Designing a minibinder against an AAA family ATPase

How can one small chain satisfy a surface that mixes oily side chains, charged groups and the exposed backbone of a strand? Every polar group it covers gives up water and needs a new partner. That is the problem a 65-residue minibinder faces on this AAA family ATPase from Fibrobacterota. All structures and outcomes here are computed predictions, untested by experiment.

Target: MSYLDYWKFKEKPFEEINDTHFFFESDDHREAFDRMRYVVNDRNMNMGLLTGEIGSGKTLTKSVLTGSLNRSQFEIIDFENSNYEFVDILYDILQRVTFRDSRIDLMNNEIMPQRGDKYALMQAFRKKMEILYYEEKRHLVLIFDEAQQMSDLVLDEVKNLTNVSSKIENFLTIFFVGQPELREKVRRLKQVDQRIFLRFHLNNLDYHNTVNYINHRIRIAGCVDKPIFTTLGLELIFRSTDGIPREINRLCKLALNYGFAHELSEISKEDIQVIIDDIQENS

Starting binder, our first baseline: MPDSSSLSSSNAAVILRQLEGFFSFVRRARSSDDDDDDAELLIAIAENIDIEVGGEKFDPKDFLR

Computed backbone of the complex, before any changes:
């Protein structure tokens, strides 16, 4: 007998969810998006910022945002960690940019500058960007995750990659992803800050959305007959997790197992407190 | 000969397309009863985000109706 059987779930309600492929359909909310288009008018605004607490859903949000880009038009390079020196980042970009015309790839792969030769690496980068844009009509998108780990110098040098352009055309867009301290770090770097046209901050869920999130996942898992958590239990879940989705999932999963082990008809504030105390003791 | 207006639009197109795709996905998820756990997390995220574009703040509810 599992906790699924005890609570009469058809599937696990609080497991971590893999990123999945999403199909996107255009929708006609033209007025709101037209306002955004009006303010996005400066070619020097070529970077975006996605911030949020650990466990806030940054990875899912990044995946949905990235999944909306057609790979025939965009070359996407995602750095899952960004605590490298600039020359190493640049070298890695040069290795990862691929072209649909294999003859171009063969030529570029045979002429890789030495890893430590910044000047030669920058010249190779300019050449690759021109080929990507003029020959393949594609735009480079760079994503730097955990960007709060980048030094101020590296942030500025990465921003300078956007200077690789023609007089009238930009070849790349950069997106920084990280924890909330990244917002303040970027704000202190005025040359970087001036180029960020999109700031996307994931706030923790408020109480209302925490309760809705929990109840909906329980409903999808198939339990619609009775409430599992008391109102006071839900309030404690919110306060102890601060509305962070990963923490909500963790606590609720433990609570369901606890209720199964103790044959509870519902999970009270006192039951939740026992689980919270156990987590803290074993940390 | 690339279209020069499309290059300026390319930076805007990347991020605006990302935003359009994001909110379109959330709206579709809100209207469906058979959606999965990722969709519900994304709906909750979308109701709790701060958005600033070009120095101007936008209410996510304006994109979710």

Trial 1. Is binding diminished by F23H, D33P and E52D?

Result: Yes, predicted binding drops, and the baseline stays. In the binder's first helix, F23 rests against target F33, whereas histidine only grazes target H29. Losing that aromatic packing is a plausible cause, though it is not tested alone. The loop proline scarcely reaches the target, and the strand's aspartate keeps a backbone hydrogen bond to target R199 but loses the salt bridge.

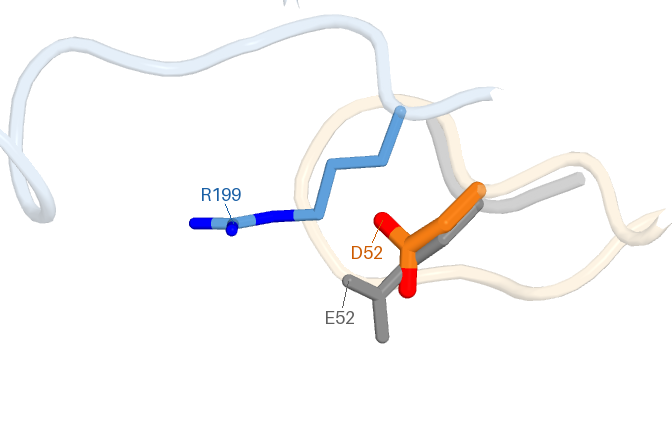
E52D beside target R199, with the old side chain gray, the new one orange and the target blue. These views use one predicted model apiece and draw its polar contacts as dashes; some don't hold up in repeat predictions, and the text doesn't count them.

Trial 2. True or false: S4L, I15M and E40Q together strengthen binding.

Result: True, modelled binding improves, and this becomes the baseline. In the first helix, methionine keeps isoleucine's contacts with target T173, F197 and L198 and adds N46, M47 and F175. Its flexible chain may fill this largely nonpolar patch better, but the credit could be shared. In the second helix, glutamine retains the hydrogen bond to target H216 and now lies against R217 and I220. The loop leucine finds no steady partner.

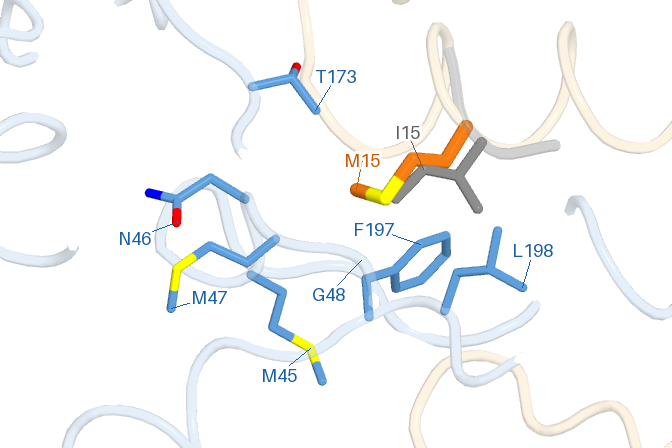
I15M among target M45, N46, M47, T173, F197 and L198.

Trial 3. Quick question: do S9Q and R28W make the design bind better?

Result: No, predicted binding stays about the same, and neither is kept. Binder loop position 9 still just brushes target H139 and N170, and helix position 28 has no lasting contact as either residue.

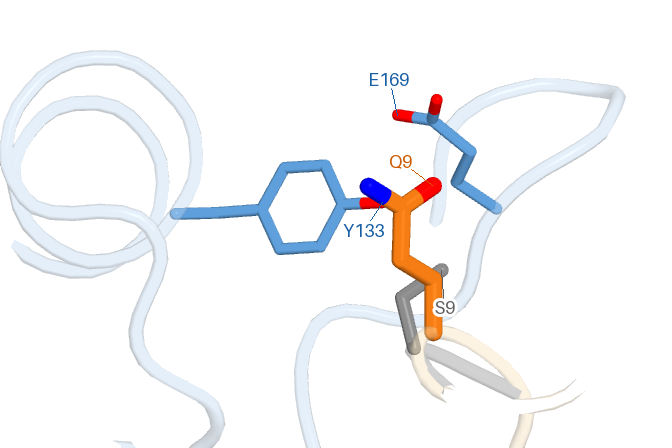
S9Q near target Y133 and E169.

Trial 4. Is binding diminished in the S9G, R27K, D37T variant?

Result: Yes, it is computed to weaken, so the baseline stands. Two helix positions lose salt bridges: binder 27 to target E25, and binder 37 to target R217. Lysine hydrogen-bonds to target H29 and threonine still touches R217, but these may be poor replacements for paired charges. The loop glycine, like serine, makes only glancing contacts.

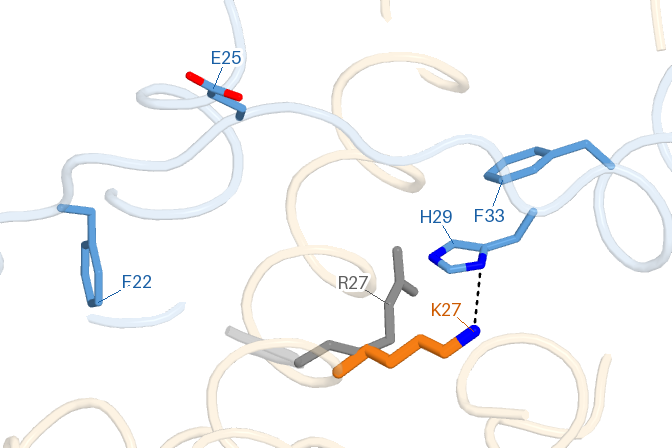
R27K with target F22, E25, H29 and F33.

Trial 5. True or false: R17H with D33Y strengthens binding.

Result: False; predicted binding gets weaker, and both are dropped. From the first helix, arginine hydrogen-bonds to target Q73 and leans on F74. Histidine bonds to the backbone of target S68 instead, perhaps for lack of reach. In the loop, tyrosine loses aspartate's faint contact with target I220.

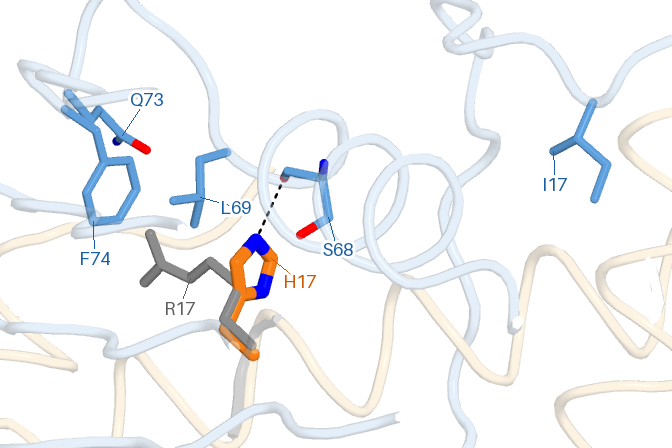
R17H with target S68, L69, Q73 and F74.

Trial 6. Do Q18M, I45L and L64N make for better binding?

Result: No, modelled binding is about level, and the baseline holds. In the first helix, methionine adds target T66 and F175 to glutamine's L65 and L69. In the second, leucine trades isoleucine's packing against target G57 and L202 for light touches, so a gain and a loss may cancel. In the third, asparagine gives up a marginal contact with target H29.

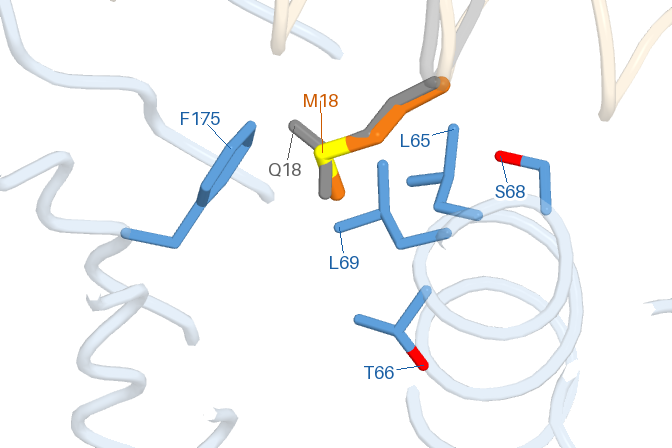
Q18M among target L65, T66, S68, L69 and F175.

Trial 7. Is binding diminished by N11P and A12P?

Result: No; it is predicted to be enhanced, and both prolines join the baseline. Binder position 11 loses hydrogen bonds to target L172 and T173, keeps N46 and N170, and picks up H139. Position 12 stays against target F197. These contacts do not readily explain the gain. Both residues sit at the start of the first helix, where proline is often tolerated and might steady the backbone.

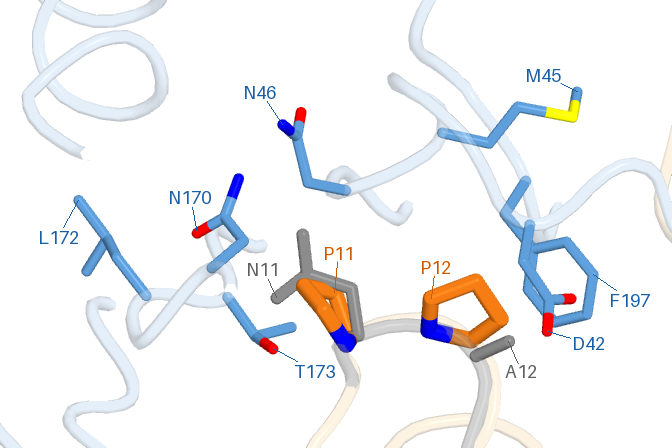
N11P and A12P near target N46, N170, L172, T173 and F197.

Trial 8. True or false: Q18M paired with I49A strengthens binding.

Result: True, computed binding improves, and both carry forward. Methionine gives up glutamine's hydrogen bond to the backbone of target L65 but nestles among L65, T66, L69 and F175, mostly nonpolar company. In the loop before the binder's strand, alanine keeps target F200 and releases L202. Elsewhere, binder D35 and D38 gain salt bridges to target R217 and R246, respectively. Q18M has now fared differently with different companions, so we cannot credit it alone.

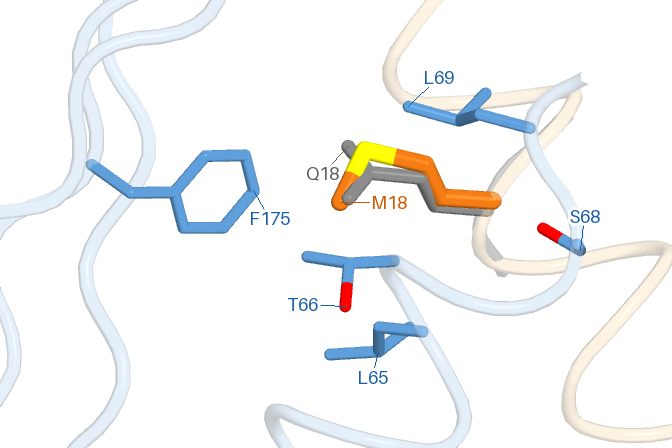
Q18M beside target L65, T66, S68, L69 and F175.

Trial 9. Quickly: do F22Y and R27N improve binding?

Result: No, the prediction hardly moves, and neither is adopted. Both lie in the first helix. Tyrosine preserves the ring's packing with target V64, L65 and F200 and adds T61, while asparagine touches target H29 as arginine does.

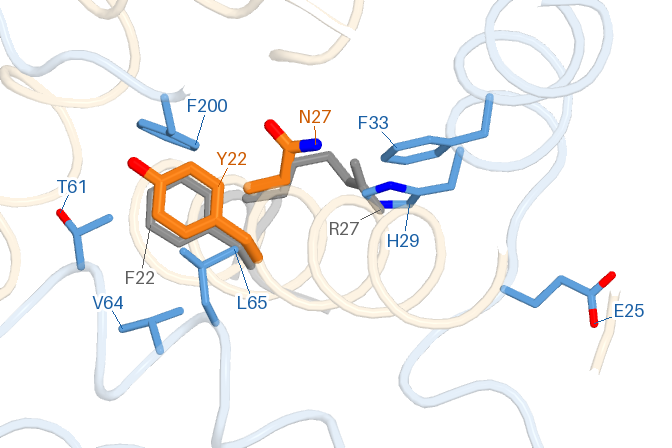
F22Y and R27N with target H29, T61, V64, L65 and F200.

Trial 10. Is binding diminished in the L19V, D34E, A39I variant?

Result: No, predicted binding is essentially undiminished, but no better, so the baseline remains. In the first helix, the shorter valine loses target F200 yet holds M36 and L198, which may suffice. Binder loop position 34 still skims target I220, and position 39 in the second helix stays out of steady contact.

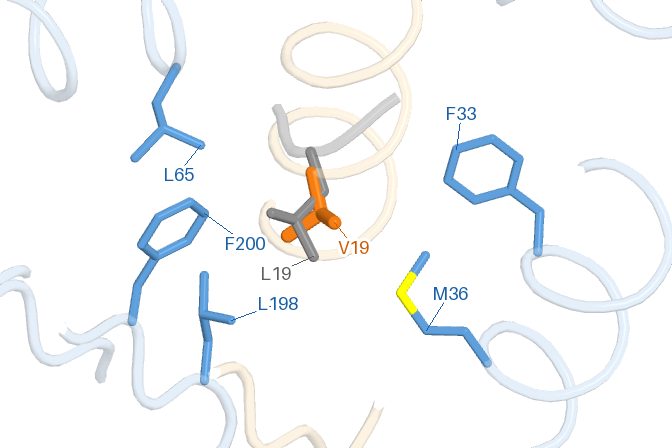
L19V among target F33, M36, L65, L198 and F200.

Trial 11. True or false: S10I with R28K strengthens binding.

Result: False; modelled binding is essentially unchanged, and we keep the baseline. The loop serine grazes target H139 and N170, and isoleucine merely grazes V40 and H139. Binder helix position 28 again has no steady partner.

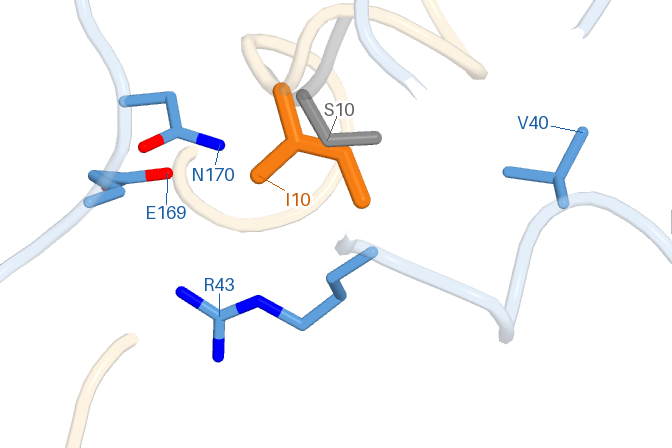
S10I near target V40, R43, E169 and N170.

Trial 12. Do F25K and D35Y make the design bind better?

Result: No, expected binding stays about the same, and neither is retained. In the first helix, lysine meets target V64 as phenylalanine does, presumably through its hydrocarbon stem. The loop tyrosine keeps target I220 and loses the salt bridge to R217, with no evident net cost.

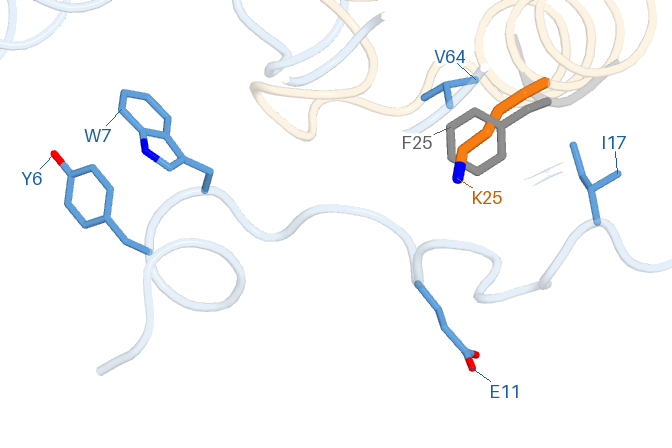
F25K with target Y6, W7, E11, I17 and V64.

Trial 13. Is binding diminished by D33N and D38R?

Result: Yes, predicted binding falls steeply, and both are discarded. In the baseline, the binder's loop residue D33 pairs with target R219, while D38 in the second helix pairs with target R246 and touches L60. The variant cannot be placed reliably, so its contacts are unknown. Removing one negative charge and reversing another probably spoils the match to this arginine-rich surface.

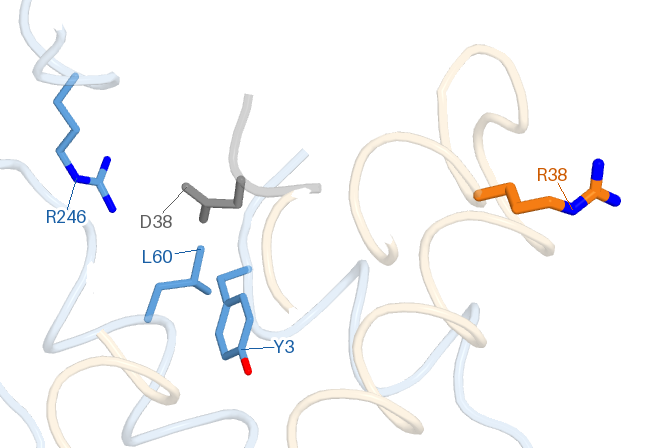
D38R, laid onto the baseline's pose, near target Y3, L60 and R246.

Trial 14. True or false: F22R with G54Q strengthens binding.

Result: False; computed binding is far weaker, and the baseline stays. In the first helix, arginine meets the same target residues as the tolerated tyrosine, T61, V64, L65 and F200, suggesting that charge is unwelcome in this oily spot. In the loop after the strand, glutamine keeps glycine's backbone bond to target F197 and adds N41 and M45, but may strain the turn. The whole binder shifts, and we cannot separate the two changes.

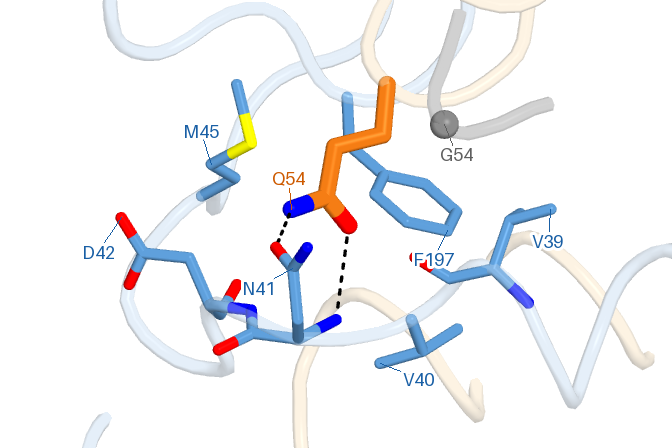
G54Q with target V39, N41, M45 and F197.

The best design is that of trial 8, predicted to bind far better than the start. It carries S4L, N11P, A12P, I15M, Q18M, E40Q and I49A.

Final binder: MPDLSSLSSSPPAVMLRMLEGFFSFVRRARSSDDDDDDAQLLIAIAENADIEVGGEKFDPKDFLR

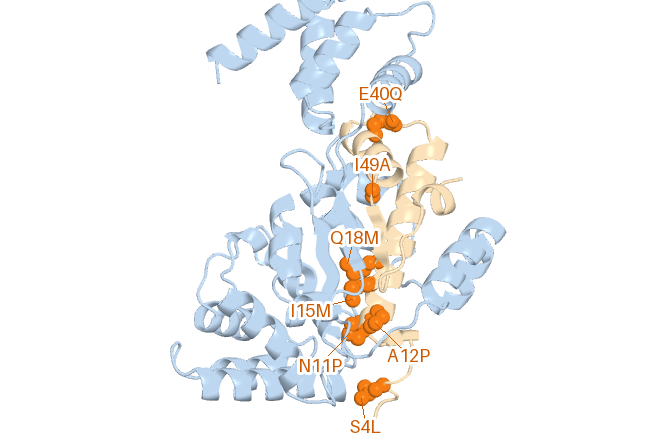
The final complex, target pale blue and binder pale orange, with side chains that differ from the start as orange spheres.

So what does this target want? The predictions favor a first helix that starts with prolines at 11 and 12 and presents a nonpolar face: methionines at 15 and 18, an aliphatic residue at 19, and aromatic rings at 22 and 23. They favor acidic binder residues at 33, 37 and 38 facing target R219, R217 and R246, and backbone pairing from binder 50, 52 and 54 to target H201, R199 and F197, with glutamate at 52 to reach R199's charge. Binder positions 10, 28 and 39 appear to offer little.

Since the changes come in groups, each preference is an inference. On that footing, the predictions argue against histidine at binder 17 or 23 and, most strongly, against stripping negative charge from 33 and 38 or combining a charge at 22 with a bulky replacement for glycine at 54.